Side-chain swaps in a minibinder against a Gordonia otitidis GH16 protein

The starting design was a 64-residue minibinder that laid its first helix and fourth strand against a surface formed mostly by loops on its target, a GH16 domain-containing protein from Gordonia otitidis. All structures were computed, and every outcome was a prediction drawn from a modeled interface, not a measurement.

Target sequence, possibly one domain of the protein: MSDGALVVTGDASGNSGGMAESGGGQKYGRWEICTRSPAAAPGYHAVALLWPDNNMWPIGGEVDFMEISDPARQSAEYNLHYGMFNSVESHRIEGDGTQWHAFAVNWTPSYIAVYVDGFEWARTTAVSKLPPWSMHLCLQLDNFGGNIAAGGKMYVDWARSYRP

Starting binder: RRRRIFVVDDEEEAYDEILEAYQENIDDFIIELEGEYYLVVLERKANGIVRVNVRRLTPEEADR

Computed backbone of the complex, before any changes:
Amino acid sequence: MSDGALVVTGDASGNSGGMAESGGGQKYGRWEICTRSPAAAPGYHAVALLWPDNNMWPIGGEVDFMEISDPARQSAEYNLHYGMFNSVESHRIEGDGTQWHAFAVNWTPSYIAVYVDGFEWARTTAVSKLPPWSMHLCLQLDNFGGNIAAGGKMYVDWARSYRP
Amino acid sequence: RRRRIFVVDDEEEAYDEILEAYQENIDDFIIELEGEYYLVVLERKANGIVRVNVRRLTPEEADR
């Protein structure tokens, strides 16, 4: 991921940006992102996620290790999409997402664990829920519809990946 | 027309068969897993996503 502060913007018309890790992904490992998200329209979610390299969904999984749906950005979610029917495991942590925080995910053959500022706050240990193939980091400001008039922004200071 | 049926022992094999089918440009087929039959239809979206649509077949549909 790039250095310095990047801005992902979503406008009132529903146009929004995102970025994807280049150079291929990996199976297992750790990803980290330092980010802050100002208050935004309810329809814009700030998301850091792992996406399957082969683009096959939902069987390839989707690991949203930071999703902030709260318009005041006062909580964050871990949402794990898995299985042939897009099952979802969800966890929520309270915290002021308008301030800089480091969000991370560890993915091993036996678990996924997610972190805020080094603190592990949720994990998935059911191996059947873990992604089956290589994944890569994506950063995006997702338009979920509804009220998007105020737009949204997501600032990214840095992003890092670590081999398993 | 008669769809290909891939018999698998577990979900891991099912996922591998679906990936192989995609790589071979087979986008409509059946997976048999633990006696249940699943219709799999692969859909290439404009944004590059490959949506894997899976529906369990009823006994009547599977008896075809």

From the binder's helix, Tyr15, Ile18, Leu19 and Tyr22 covered a largely hydrophobic target patch around Met56, Ile59 and Trp133. Along the binder's strand, Val50 and Val52 formed backbone hydrogen bonds with the target's Asn55 to Trp57 stretch, while binder Val54 and Tyr38 reached target Phe85.

Round 1 tried Leu19Tyr, at a helix position resting against target Asn54, Met56 and Trp133. It scored above the start and became the working design. Tyrosine kept the same partners, so its broader aromatic face may simply have fitted them better.

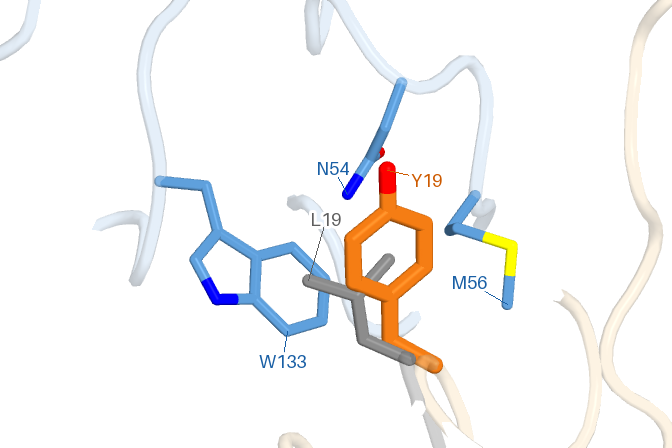
Leu19Tyr beside target Asn54, Met56 and Trp133, with the old side chain gray, the new one orange and target residues blue. Only one of the repeated predictions is pictured each time, with dashes for its possible hydrogen bonds; the text goes by what most predictions agree on, which may be fewer bonds.

In round 2, Tyr15Arg replaced a helix ring that lay against target Ile59, Met84, Pro132 and Trp133. The variant scored far below the working design. Arginine reached all of these but Met84, which binder Val54 also lost. A charged group was probably costly in such nonpolar surroundings.

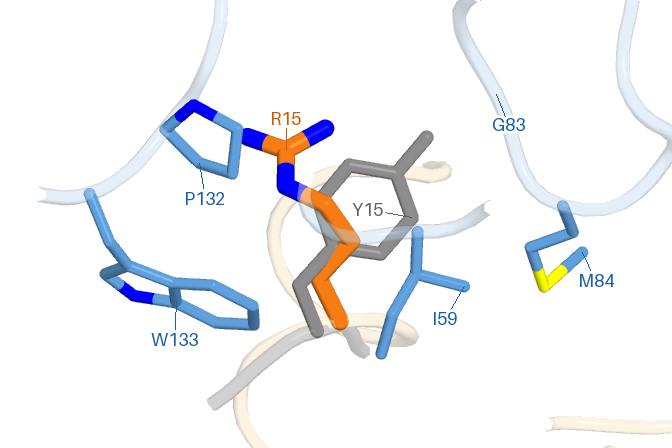
Tyr15Arg among target Ile59, Met84, Pro132 and Trp133.

Round 3 brought Asp16Glu+Tyr19Gln to the helix, where Asp16 grazed target Trp133 and Tyr19 met Asn54, Met56 and Trp133. The pair scored below the working design. Glu16 had no lasting contact and Gln19 lost Asn54, suggesting that the ring mattered, although this round could not separate the swaps.

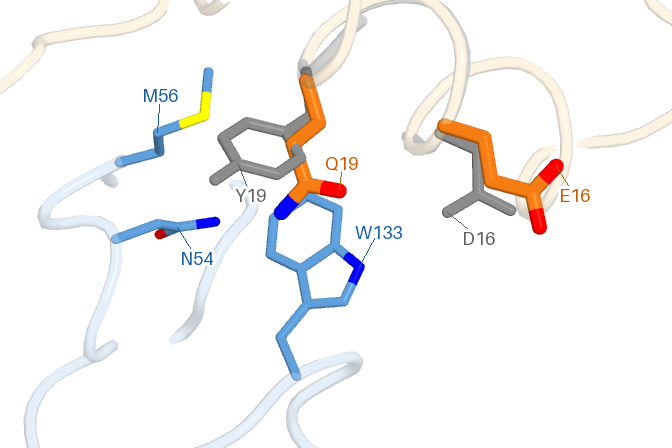
Asp16Glu+Tyr19Gln near target Asn54, Met56 and Trp133.

Asp16Gln, in round 4, removed the charge from the residue skirting target Trp133. It scored about level with the working design and was not kept. Glutamine touched Trp133 just as lightly, so the charge seemed to matter little.

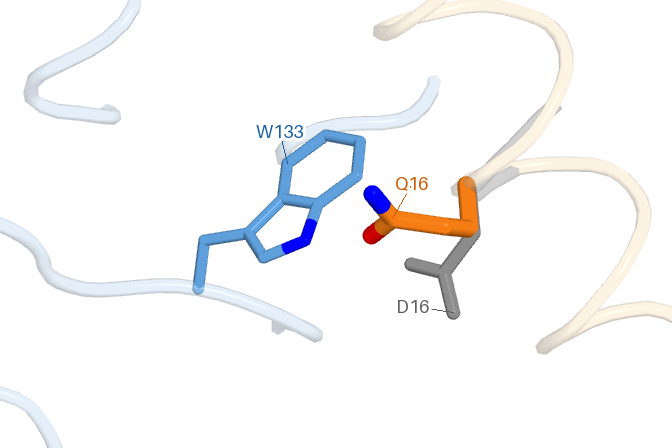
Asp16Gln beside target Trp133.

Round 5 shortened a helix side chain that leaned on target Ile59, through Ile18Val. The result scored far below the working design. Valine still met Ile59, and the contacts did not explain so large a drop, though looser packing was one possibility.

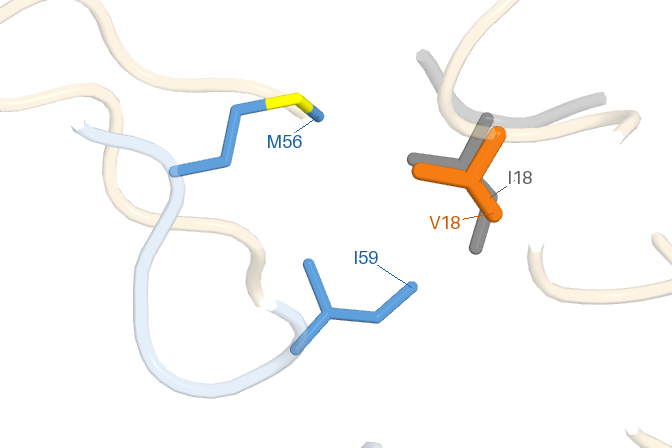
Ile18Val near target Met56 and Ile59.

Round 6 moved to the fourth strand with Arg51Gln, where arginine lay against target Trp57. This scored below the working design. Glutamine preserved the contact, but may have lacked the attraction that a long, positively charged side chain has for an aromatic ring.

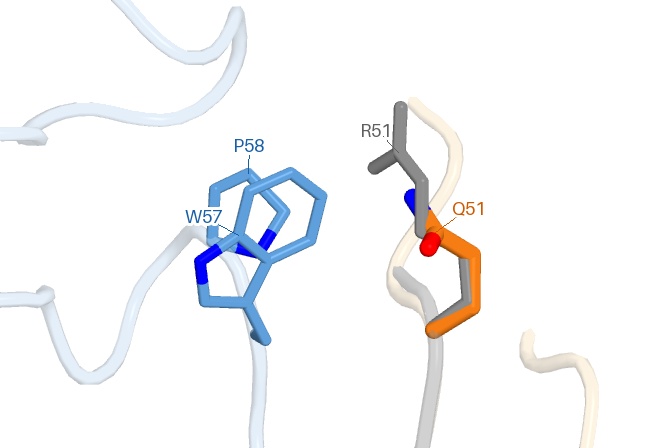
Arg51Gln beside target Trp57 and Pro58.

With Asp16Trp, round 7 placed a large ring where aspartate had brushed target Trp133. It scored far below the working design. The new tryptophan did pack against Trp133, so added contact was no guarantee of gain; its bulk perhaps disturbed the seating of the helix.

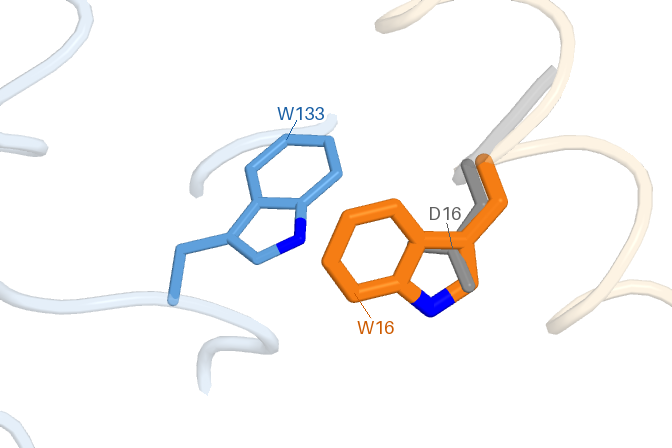
Asp16Trp beside target Trp133.

Round 8 combined Gly48Leu+Val52Arg on the fourth strand. Gly48 had skimmed target Asn55, while Val52 bonded to the backbone of Trp57 and nestled against Trp57 and Ile59. The variant scored far below the working design and could not be placed reliably on the target. Either losing a flexible glycine or forcing a charge into a hydrophobic site could have been responsible.

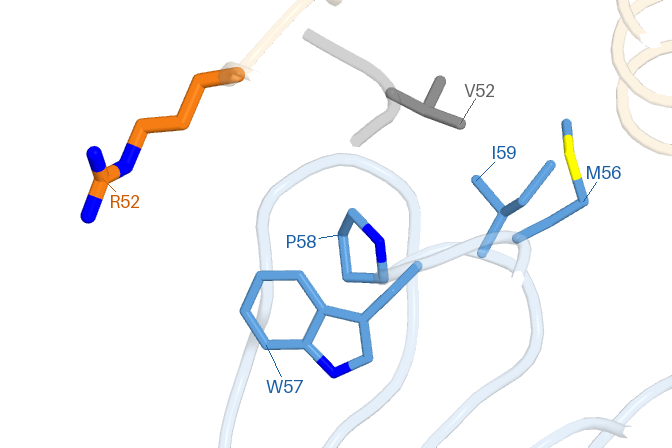
Val52Arg near target Met56, Trp57, Pro58 and Ile59, with the variant laid onto the earlier design's pose.

In round 9, Val50Pro+Arg51Ser altered the valine that bonded to the backbone of target Asn55 and Trp57 and touched Met56, along with the arginine on Trp57. Together they scored far below the working design. Pro50 touched Asn55 and Met56 without those hydrogen bonds, Ser51 had no stable partner, and binder Val52 lost its own backbone bond and its contact with Ile59. Proline has no amide hydrogen to donate and probably broke the pairing, though serine may have shared the cost.

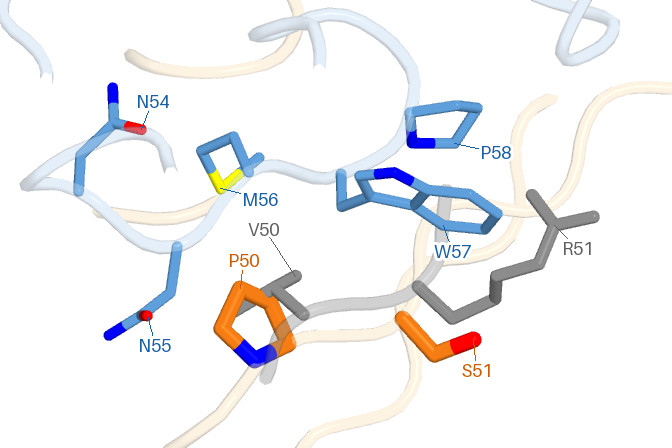
Val50Pro+Arg51Ser along the target loop from Asn54 to Pro58.

Round 10 tested Tyr38Pro+Val54Leu. Tyr38, on the third strand, had contacted target Phe85, and Val54, on the fourth, both Met84 and Phe85. The combination scored far below the working design, and its position on the target was uncertain. Proline may have disrupted the binder's sheet, or leucine crowded the target loop.

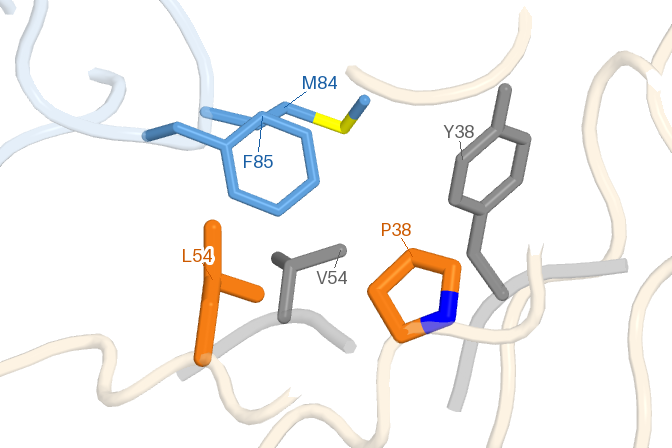
Tyr38Pro+Val54Leu with target Met84 and Phe85.

Round 11 changed the fourth strand through Ile49Lys+Val54Ala, where Ile49 met target Trp51 and Val54 met Met84 and Phe85. This pair scored above the working design, and both swaps were carried forward. The new residues kept those partners, and binder Tyr38 gained Met84. Lysine's charge might have suited the tryptophan ring, or alanine might have let the sheet settle closer; neither was tested alone.

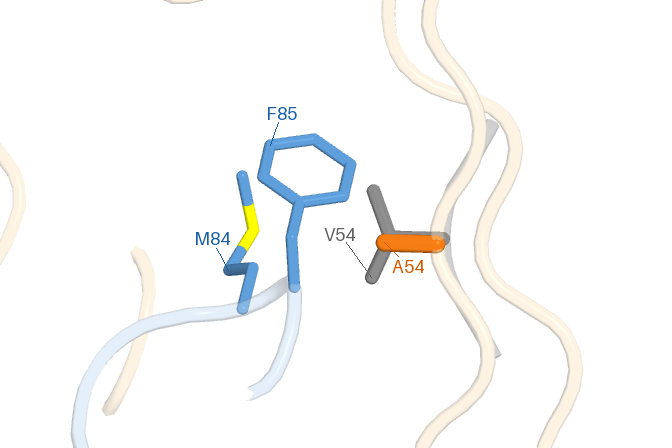
Val54Ala beside target Met84 and Phe85.

Tyr19His+Lys49Glu followed in round 12, shrinking the ring against target Asn54, Met56 and Trp133 and reversing the charge beside Trp51. It scored far below the working design. His19 lost Asn54, Glu49 stayed on Trp51, and binder Gly48 lost a backbone hydrogen bond to Asn55. Poorer coverage by histidine and a negative charge near an aromatic face were both plausible causes.

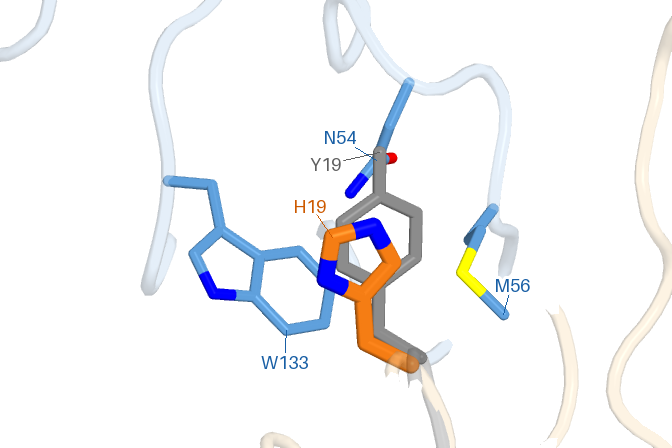
Tyr19His among target Asn54, Met56 and Trp133.

In round 13, Asp16Leu+Val50Tyr replaced the aspartate at the edge of target Trp133 and the valine that paired with Asn55 and Trp57 while touching Met56. The variant scored far below the working design, and no dependable arrangement of the complex emerged. Tyrosine may have been too large where the backbones met, although leucine could have contributed.

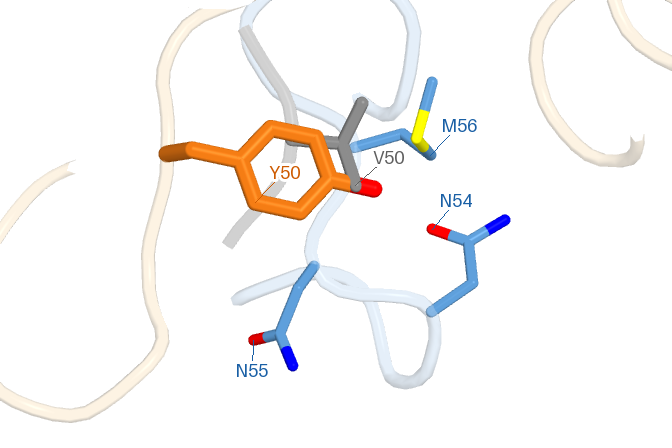
Val50Tyr with target Asn54, Asn55 and Met56.

Round 14 made Asp16Glu alone, lengthening the acid that lightly touched target Trp133. It scored roughly even with the working design and was not retained. Glutamate now packed on Trp133 and hydrogen-bonded to it, to no evident benefit. This pointed to Tyr19Gln as the likelier liability in round 3.

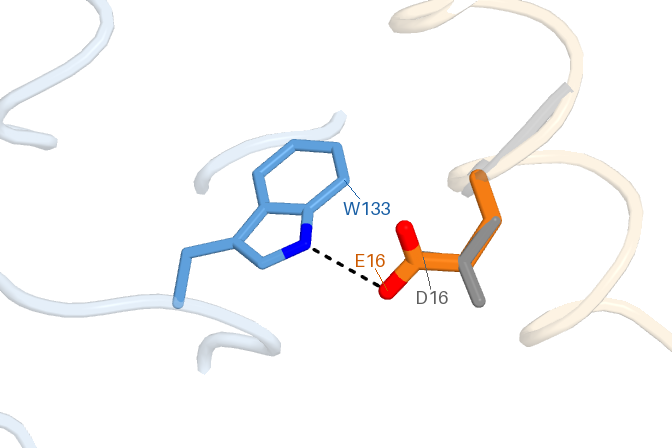
Asp16Glu beside target Trp133.

Round 15 introduced Glu12Arg+Tyr15Ile in the first helix. Glu12 had no consistent partner, while Tyr15 at this stage touched target Ile59, Pro132 and Trp133. The pair scored above the working design and replaced it. Ile15 held Ile59 and Trp133, and Arg12 took over Pro132 despite lying near the like charge of target Lys27. Target Met84 left binder Tyr38 and Ala54 for Ile18 and Glu11, the latter also hydrogen-bonding to its backbone. A smaller hydrophobic residue may have let that loop approach the helix, but the credit could not be divided between the swaps.

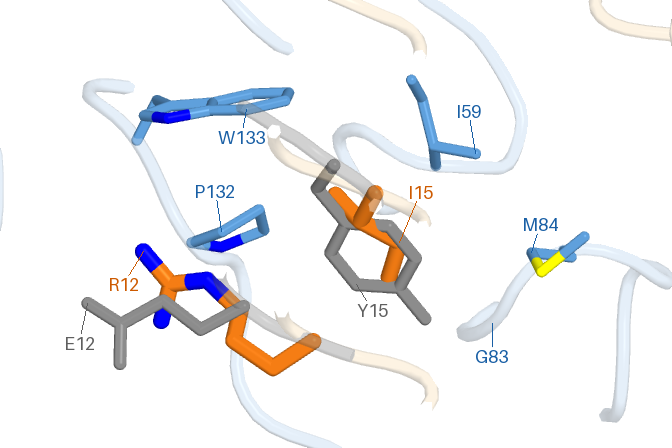
Glu12Arg+Tyr15Ile among target Ile59, Met84, Pro132 and Trp133.

In round 16, Arg3Tyr+Arg51Leu changed a loop residue with no regular target contact and the strand arginine lying on target Trp57. The result scored below the working design. Tyr3 remained unengaged and Leu51 only grazed Trp57, consistent with the preference for arginine inferred in round 6.

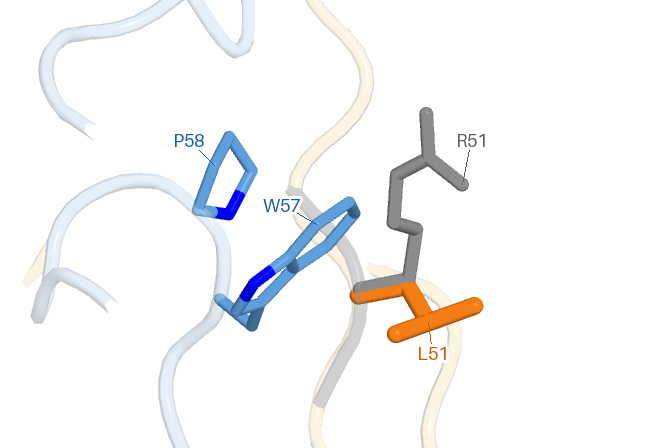
Arg51Leu beside target Trp57 and Pro58.

Round 17 applied Arg2Lys+Arg4Gln to the binder's N-terminal loop, where neither arginine engaged the target. It scored on a par with the working design and was set aside. The replacements found no partners either, presumably being too far from the interface.

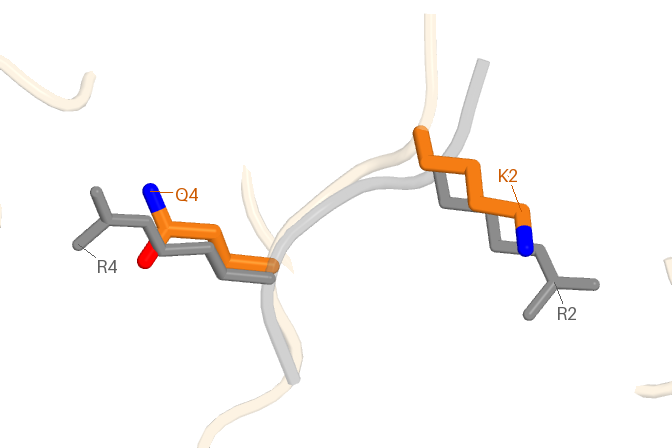
Arg2Lys+Arg4Gln, with no target residue near enough to draw.

Round 18 tried Arg2Lys+Pro59Glu, in that loop and the second helix, both without persistent target contacts. The variant scored about the same as the working design, which stayed in place. Neither new residue engaged the target, the likely reason for the indifference.

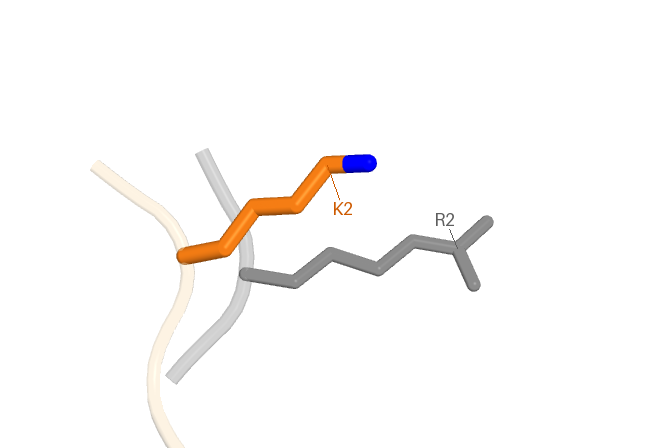
Arg2Lys, with no target residue within drawing range.

Glu13Asp, in round 19, shortened an acid on the first helix that had no settled contact with the target. It scored about level and was not adopted. Aspartate kept the charge and likewise found no partner, so the interface probably changed little.

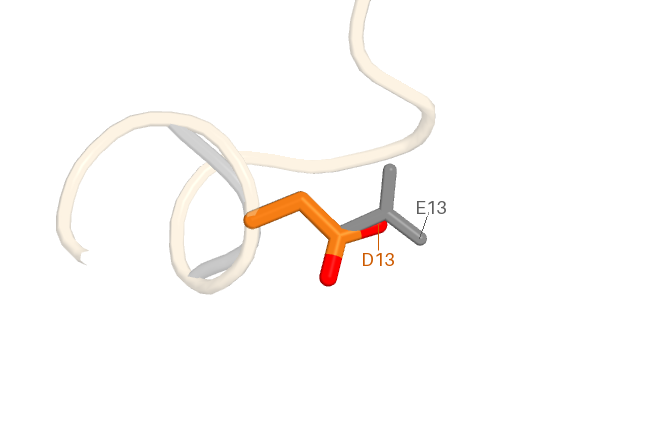
Glu13Asp, with no target residue close enough to show.

The best design was therefore that of round 15, carrying Glu12Arg+Tyr15Ile+Leu19Tyr+Ile49Lys+Val54Ala. It scored far above the start, and its interface was predicted with confidence.

Final binder: RRRRIFVVDDEREAIDEIYEAYQENIDDFIIELEGEYYLVVLERKANGKVRVNARRLTPEEADR

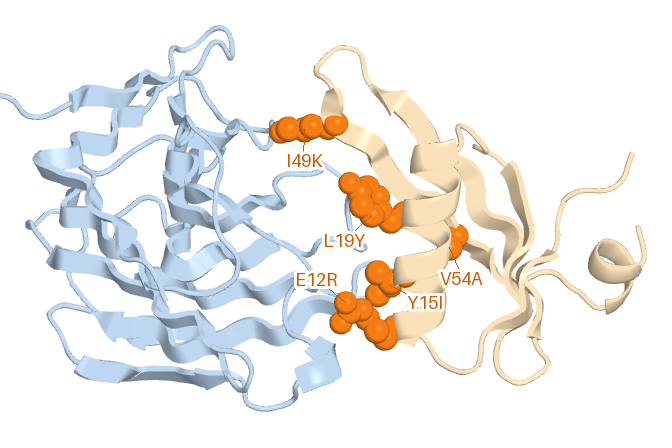
The whole final complex, with the target pale blue, the binder pale orange and side chains that differ from the start as orange spheres.

Overall, the predictions favored a hydrophobic helix face over target Met56, Ile59, Met84 and Trp133. On the binder, this meant tyrosine at 19, isoleucine rather than valine at 18, and a hydrophobic residue at 15, best seen as isoleucine accompanied by Arg12. They also favored a strand paired with the backbone of target Asn55 and Trp57, with binder Val50 and Val52 retained and Arg51 against Trp57. Binder Lys49 on target Trp51 and Ala54 on Phe85 were favored as a pair, with binder Tyr38 remaining on Phe85. Predicted binding suffered with arginine at 15, tryptophan at 16 or shorter neutral residues at 51, and in combinations that put proline in the strands, bulk or charge in place of the paired valines, smaller polar residues at 19 or an acid at 49.